Client: The target is a PadR family transcriptional regulator from Spirochaetia. Its site mixes exposed aromatic and aliphatic side chains with acidic and basic ones. How does a small helical binder cover the greasy parts without leaving the charges stranded from water?

The target sequence is: MSAIDLVLLGLLVREEQSAYDLARQIETHDLGEVVRLSIPAVYKNVKSLHERGYLAAREERRGEMPERTVYALTENGRDYFYSLMEKYAAEKVRYRFDFNSVIMNLDKVPKKRREKLLALVKERLEKSGDEAVAGLAAWQQKLPMTGAILRQVELVNRALLAWINAVTKEL

The starting minibinder is: SIKEKIKELLKKALEIAGASEETANEVIDKFSDYWDKAAETDVYAMFEAISDIMFGLDWSEEMEELLQEAFLLMFKGLEALQ

Co-folded model of the target and the binder:
Amino acid sequence: MSAIDLVLLGLLVREEQSAYDLARQIETHDLGEVVRLSIPAVYKNVKSLHERGYLAAREERRGEMPERTVYALTENGRDYFYSLMEKYAAEKVRYRFDFNSVIMNLDKVPKKRREKLLALVKERLEKSGDEAVAGLAAWQQKLPMTGAILRQVELVNRALLAWINAVTKEL
Amino acid sequence: SIKEKIKELLKKALEIAGASEETANEVIDKFSDYWDKAAETDVYAMFEAISDIMFGLDWSEEMEELLQEAFLLMFKGLEALQ
Repeated sequence: MSAIDLVLLGLLVREEQSAYDLARQIETHDLGEVVRLSIPAVYKNVKSLHERGYLAAREERRGEMPERTVYALTENGRDYFYSLMEKYAAEKVRYRFDFNSVIMNLDKVPKKRREKLLALVKERLEKSGDEAVAGLAAWQQKLPMTGAILRQVELVNRALLAWINAVTKEL
Repeated sequence: SIKEKIKELLKKALEIAGASEETANEVIDKFSDYWDKAAETDVYAMFEAISDIMFGLDWSEEMEELLQEAFLLMFKGLEALQ
């Protein structure tokens, strides 16, 4: 997935790293609430970027450890990074929330059930906001601009909570 | 054990991805070989040996989630051995 490519290229733009080093960075700090990134995807996409000429590979031995492959951006890799930056900056914004499917059908259930369903949506919004903030805060040292995403999550979550409260009042 | 939990997760992911029994056994055998040498094994080398086989499979969100859990256990288990 090209969005995963952009994240990986961004992590490599200023320093070479192994797939293992990248995987360790996402081991406990899942960006999945805002950007999908997994350990298996790191290995798959790093190898693909190398095969496509966007990463150069060299072998490195660190002390008594087994030899490992270290990756760095090529000049083509830097060009690809900039092209993906522009592509995703211009990407269509989507307002996809699975709970929209619940909202669409609220008039098809009894009023007592509607109240329960809206309370469940509200509870999940509260929990999901906290989970996303925790994940993003863990990345700020390596990726300082995730602080802007953190502010975005807090603002969007606040807006969604205000919205669900308004919907609940109209029942 | 951690080793057996990882094997179970890998098996489930391979089944969801539609891997043949031969492919699934090859992945499990490679994992086991690297795991049994864990004090001398780089997790990178273990992932690389497995990943070339897995790249040819149909990836799904469910498969990826199972692989993610398996890889996190691999990191945890290797830290405990080192």

Consultant: We can judge that from the trials, comparing each with the template, meaning the best design so far. All mutations are in the binder. The structures and outcomes are model predictions, and none has been tested by experiment.

Client: What does L72V do, in helix 4?

Consultant: Computed binding stays about level, so the template stands. Leu72 lies against the target's Glu27 and Ile39, while the shorter valine reaches only Glu27. That particular contact with Ile39 appears dispensable.

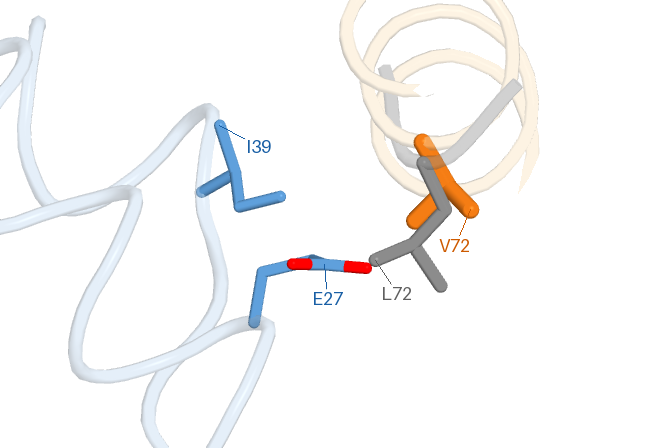
L72V beside target Glu27 and Ile39, with the old side chain gray, the new one orange and target residues blue. Each close-up shows one of several predicted models, with close polar atoms joined by dashes; the text counts only contacts that most of the models share.

Client: And F75M, a turn further along?

Consultant: The model finds little difference, and Phe75 stays. Its ring spans the target's Tyr20, Ala23, Arg24, Glu27 and Ile39, of which methionine keeps Tyr20 and Arg24. The binder's Glu48 gains a hydrogen bond to target Thr69, which may offset the loss.

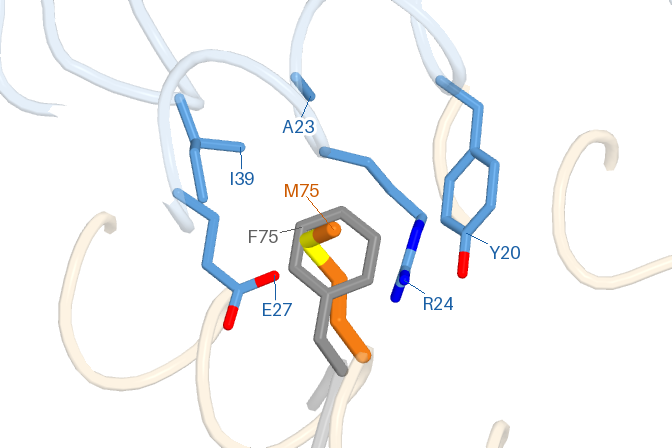
F75M with target Tyr20, Ala23, Arg24, Glu27 and Ile39.

Client: What about S60W, in the loop before helix 4?

Consultant: It is predicted to impair binding and is dropped. Ser60 has no lasting contact with the target, and the variant cannot be placed reliably, so contacts don't explain the result.

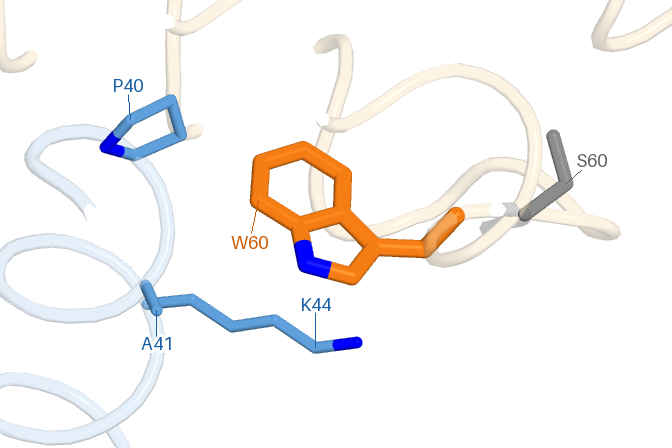
S60W laid onto the template's pose, near target Pro40, Ala41 and Lys44.

Client: How does L67M fare, in helix 4?

Consultant: The modelled interface is about as good as before, and the template keeps leucine. Either hydrophobic side chain rests on the target's Pro40. The binder's Glu61 loses touch with target Arg36 at no evident cost.

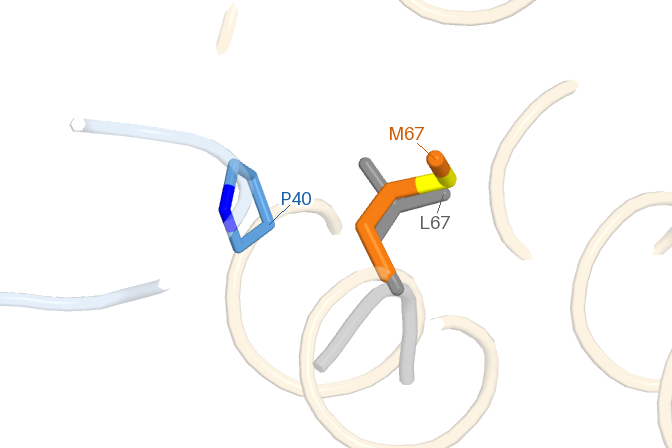
L67M beside target Pro40.

Client: The next trial pairs Q68L with L72F on the same helix. What happens?

Consultant: Computed binding goes down sharply, and neither is kept. The binder's Gln68 lies against target Ser38 and Ile39 and hydrogen-bonds to the Ile39 backbone, while Leu72 touches target Glu27 and Ile39. The variant has no dependable pose. Leucine's side chain cannot make that hydrogen bond, which is a plausible cause, but the bulkier Phe72 could also be responsible.

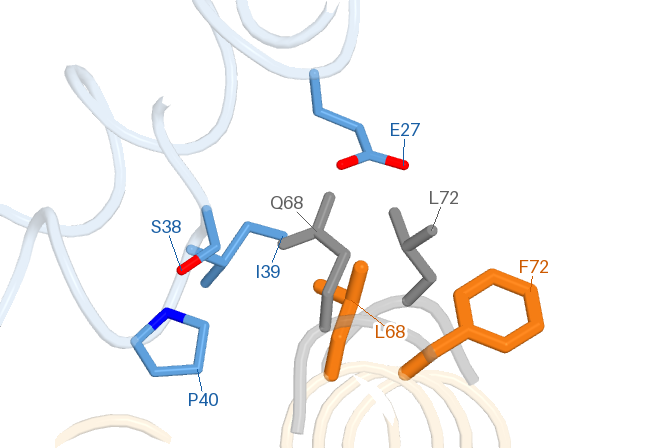
Q68L and L72F with target Glu27, Ser38, Ile39 and Pro40.

Client: And W59F, back in the loop?

Consultant: Predicted binding hardly moves, so tryptophan remains. Both rings cover the target's Pro40 and Lys44, suggesting that a smaller aromatic face is enough here.

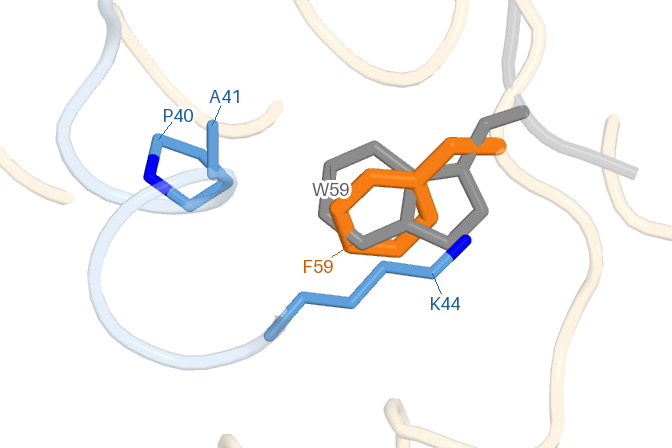
W59F with target Pro40, Ala41 and Lys44.

Client: What comes of D42W, Y44D and L72K together?

Consultant: By the model, this design is about as likely to bind as the template, which stays. Loop position 42 touches target Pro66 with either residue. In helix 3, Tyr44 contacts the target's Ala19, Tyr43, Arg68 and Thr69 and hydrogen-bonds to its Thr69 and Tyr71; Asp44 instead touches target Tyr20 and hydrogen-bonds to Tyr43. Lys72 keeps leucine's contact with target Glu27 but loses Ile39. Gains and losses may be cancelling.

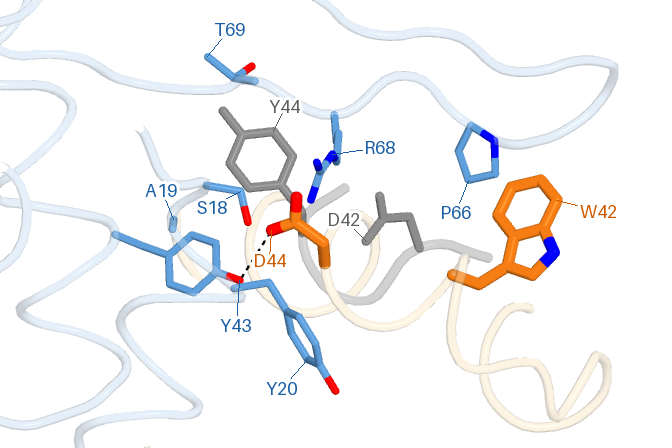
Y44D and D42W with target Ser18, Ala19, Tyr20, Tyr43, Pro66, Arg68 and Thr69.

Client: What about Y44S with F75M?

Consultant: The modelled interface improves, and this becomes the template. Ser44 gives up tyrosine's broad contacts and rests on target Tyr20. Met75 covers what phenylalanine does, except target Ile39. The binder's Glu48 now meets target Tyr43 and hydrogen-bonds to Thr69. Since F75M alone is neutral, the gain seems to need Ser44, by itself or with Met75. Perhaps a small residue lets helix 3 settle better.

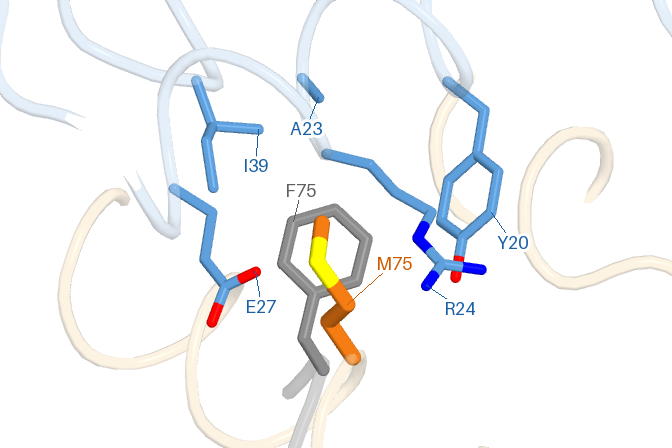
F75M, from this pair, with target Tyr20, Ala23, Arg24, Glu27 and Ile39.

Client: How do D42K, S44N and E61A fare together?

Consultant: Computed binding goes down, so all are discarded. Asp42 only grazes the target's Arg62 and Arg68, whereas Lys42 touches its Glu67. Asn44 keeps serine's contact with target Tyr20 and adds hydrogen bonds to that residue's backbone and to Tyr43. In helix 4, Ala61 loses glutamate's faint contact with target Arg36. The contacts don't explain the decline, and added hydrogen bonds evidently guarantee nothing.

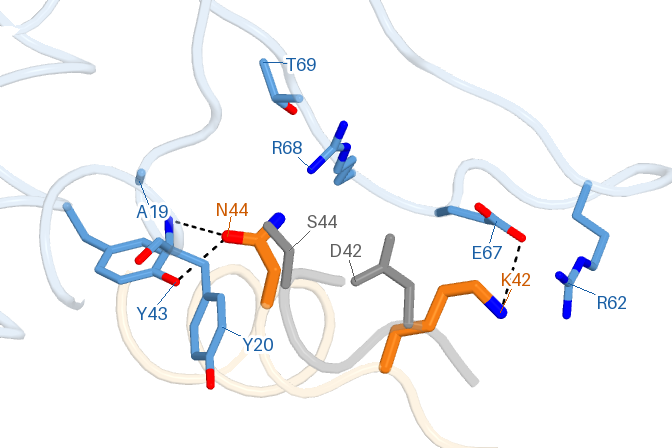
S44N and D42K with target Ala19, Tyr20, Tyr43, Arg62, Glu67, Arg68 and Thr69.

Client: And D33Q in helix 2, with E64D in helix 4?

Consultant: They leave predicted binding much the same and aren't adopted. Neither residue at position 33 makes steady contact with the target. Asp64 loses glutamate's packing against target Ser38 but still hydrogen-bonds to it, so the carboxylate may matter more than its reach.

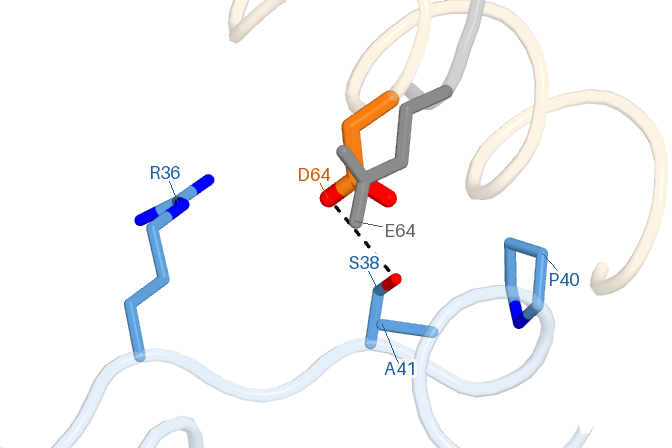
E64D with target Arg36, Ser38, Pro40 and Ala41.

Client: What does W59D do?

Consultant: The design is less likely to bind, by the model, and Trp59 stays. Aspartate trades the ring's packing against target Pro40 and Lys44 for a salt bridge to Lys44, while the binder's Phe55 picks up Pro40. As phenylalanine is tolerated at 59, I infer that a broad nonpolar face is worth more here than an ion pair competing with water.

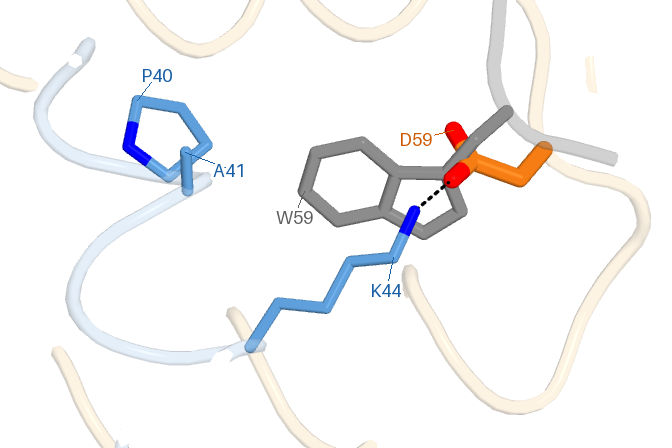
W59D with target Pro40, Ala41 and Lys44.

Client: And F47L, in helix 3?

Consultant: Computed binding goes up, and Leu47 joins the template. Phe47 contacts the target's Tyr20, Ile39 and Tyr43. Leucine keeps both tyrosines, and the binder's Met75 takes over Ile39. The binder's Phe55 also gains target Glu51. A smaller hydrophobic side chain probably fits more comfortably against the tyrosine rings.

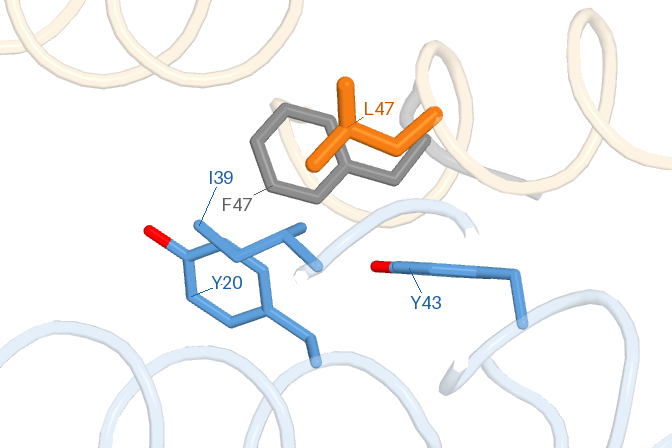
F47L with target Tyr20, Ile39 and Tyr43.

Client: What follows from I16T, L67S and Q68N?

Consultant: The modelled interface deteriorates badly, and the template is unchanged. Ile16, in helix 1, has no steady target contact. Leu67 rests on target Pro40, and Gln68 meets target Ser38, Ile39 and Pro40, with its hydrogen bond to the Ile39 backbone. No trustworthy pose emerges for the variant. Serine may leave Pro40 uncovered, or threonine may unsettle the binder's fold, but this trial cannot separate the mutations.

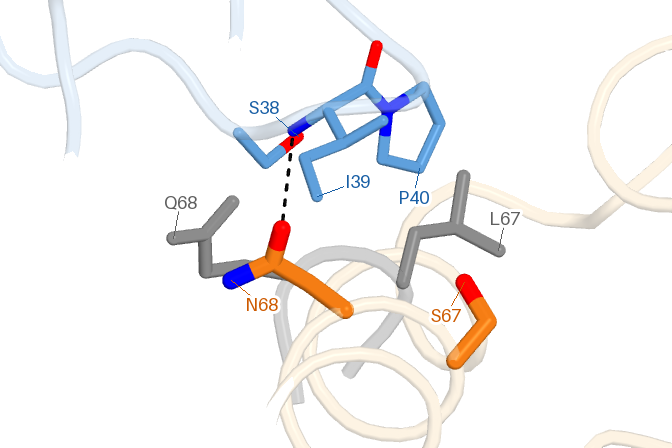
Q68N and L67S with target Ser38, Ile39 and Pro40.

Client: What about F55K in helix 3, with Q68N and L72K?

Consultant: This set is predicted to improve binding, and all three carry forward. Phe55 touches the target's Lys44, Lys47, Ser48 and Glu51, while Lys55 keeps only Lys44. Asn68 stops packing against target Ile39 but preserves the hydrogen bond to its backbone. Lys72 also leaves Ile39, stays against target Glu27 and forms a salt bridge with Asp30, which suits that acidic patch.

Elsewhere, the binder's Ser44 hydrogen-bonds to target Tyr43, its Glu48 swaps target Thr69 for a salt bridge with Lys47, and its Trp59 backbone hydrogen-bonds to target Arg36, which loses its salt bridge with binder Glu61. No single mutation can take the credit, though asparagine at 68 is clearly acceptable in this company.

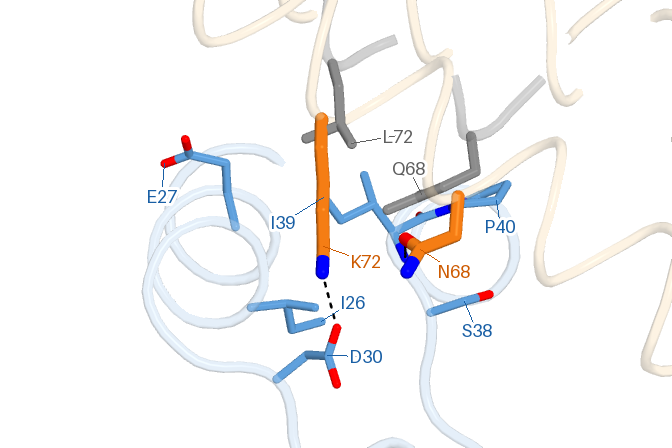
Q68N and L72K with target Ile26, Glu27, Asp30, Ser38, Ile39 and Pro40.

Client: How do D52L, E64V and E79Q fare, across helices 3 and 4?

Consultant: By the model, the variant is far less likely to bind, and it is rejected. In the template, Asp52 forms a salt bridge with target Lys47, and Glu64 forms one with target Arg36 while hydrogen-bonding to Ser38. Glu79 hydrogen-bonds to target Tyr20, though it sits near the like charge of Glu27. The variant's pose is too uncertain to read. Removing the partners of basic target residues is a likely cause, but each mutation's share is unknown.

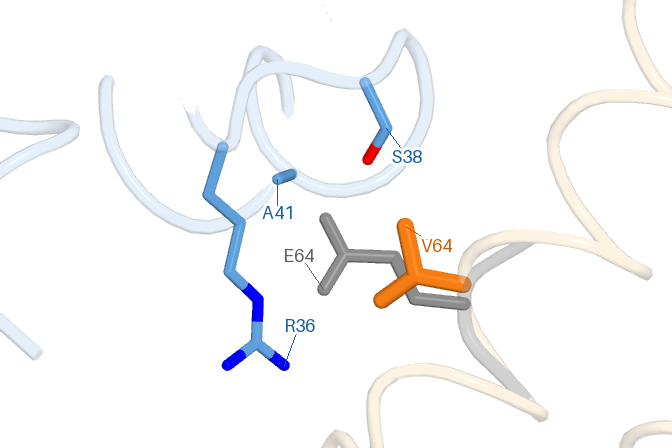
E64V laid onto the template's pose, near target Arg36, Ser38 and Ala41.

Client: And S44I with K72H?

Consultant: Computed binding falls steeply, so Ser44 and Lys72 remain. Ile44 still touches target Tyr20 but has no hydroxyl for Tyr43. His72 hydrogen-bonds to target Glu27 but, being shorter and mostly neutral, lacks the salt bridge to Asp30. The binder's Trp59 also loses its backbone bond to target Arg36, and Lys55 leaves target Lys44 to pair with Glu51. Either mutation, or both, could account for the fall.

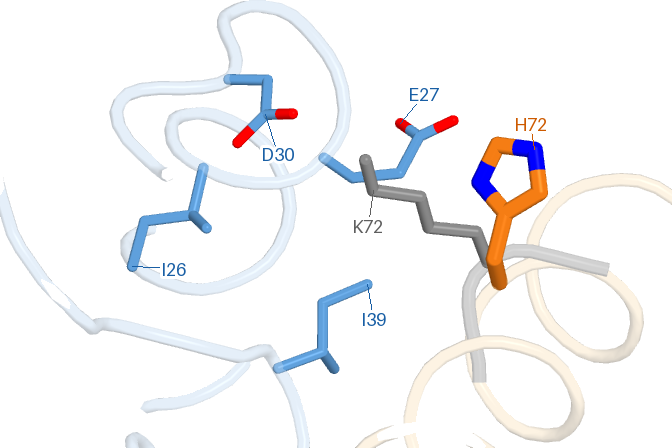
K72H with target Ile26, Glu27, Asp30 and Ile39.

Client: What does L47I do?

Consultant: It is predicted to impair binding, and leucine stays. Leu47 touches both Tyr20 and Tyr43 of the target, but isoleucine reaches only Tyr43. The binder's Lys55 loses target Lys44, and its Trp59 loses target Arg36 and Ala41. The two side chains are isomers, so shape is the likely issue: branching next to the backbone may shift how the helix sits.

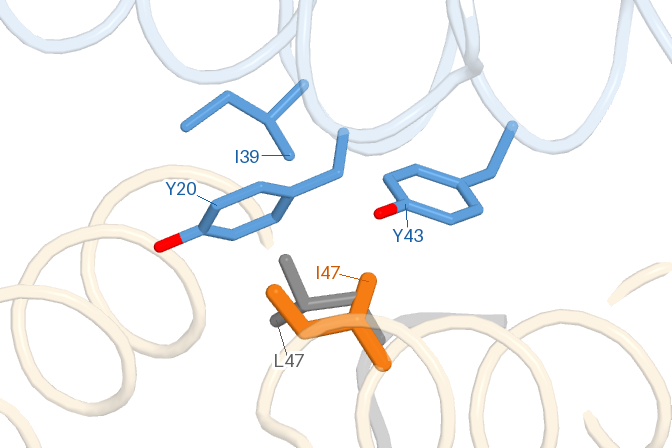
L47I with target Tyr20, Ile39 and Tyr43.

Client: And E79D, near the end of helix 4?

Consultant: The modelled interface neither improves nor deteriorates appreciably, and Glu79 is retained. Aspartate exchanges the hydrogen bond to target Tyr20 for a salt bridge with Arg24, and both acids sit close to target Glu27. It looks like an even trade.

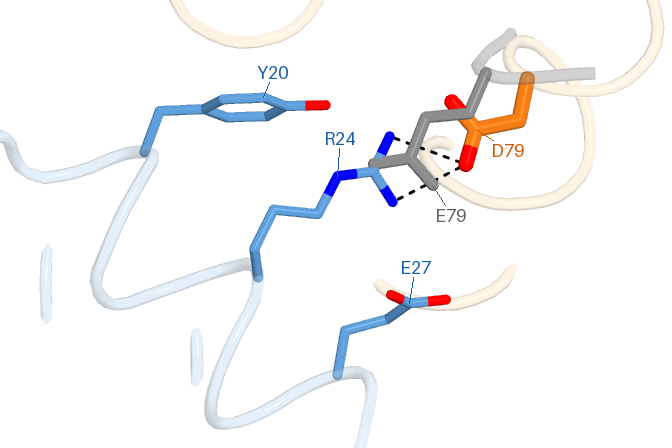
E79D with target Tyr20, Arg24 and Glu27.

Client: Which design comes out best overall?

Consultant: It is the one carrying Y44S, F47L, F55K, Q68N, L72K and F75M. Its computed binding is far better than the starting design's, and its interface is predicted with confidence.

Its sequence is: SIKEKIKELLKKALEIAGASEETANEVIDKFSDYWDKAAETDVSAMLEAISDIMKGLDWSEEMEELLNEAFKLMMKGLEALQ

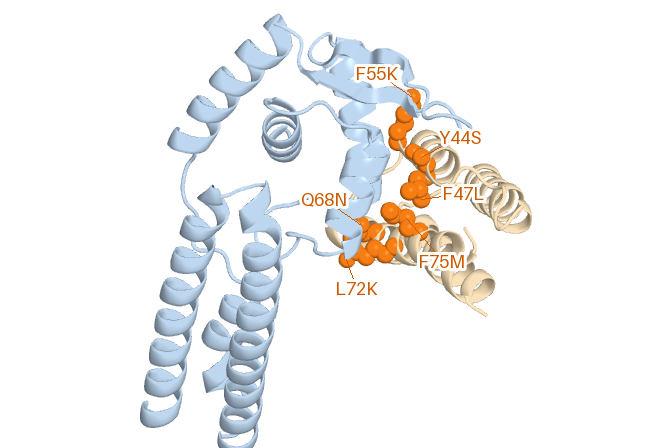
The final complex, with the target pale blue, the binder pale orange and side chains that differ from the start as orange spheres.

Client: So what does this target want from a binder?

Consultant: The predictions favor well-fitted hydrophobic contacts bordered by matching charges, supplied by helices 3 and 4 and the loop between them. Against the target's Tyr20 and Tyr43, they prefer leucine at binder position 47 to phenylalanine or isoleucine. They also favor a small, polar serine at 44, though that evidence comes from combined mutations.

Around the target's Ile39 and Pro40, the favored binder has an aromatic ring at 59, leucine or methionine at 67, and an amide at 68 that hydrogen-bonds to the target backbone. Its Phe71, never varied, and a methionine or phenylalanine at 75 complete the nonpolar surface. At the edges, its Glu48 and Asp52 pair with target Lys47, its Glu64 with target Arg36, and its Lys72 with target Asp30.

The predictions argue against aspartate at 59 and tryptophan at 60. The largest computed losses come with combinations that remove the amide at 68, the hydrophobic side chain at 67, several interface acids, or Ser44 and Lys72 together, so those features are safest preserved.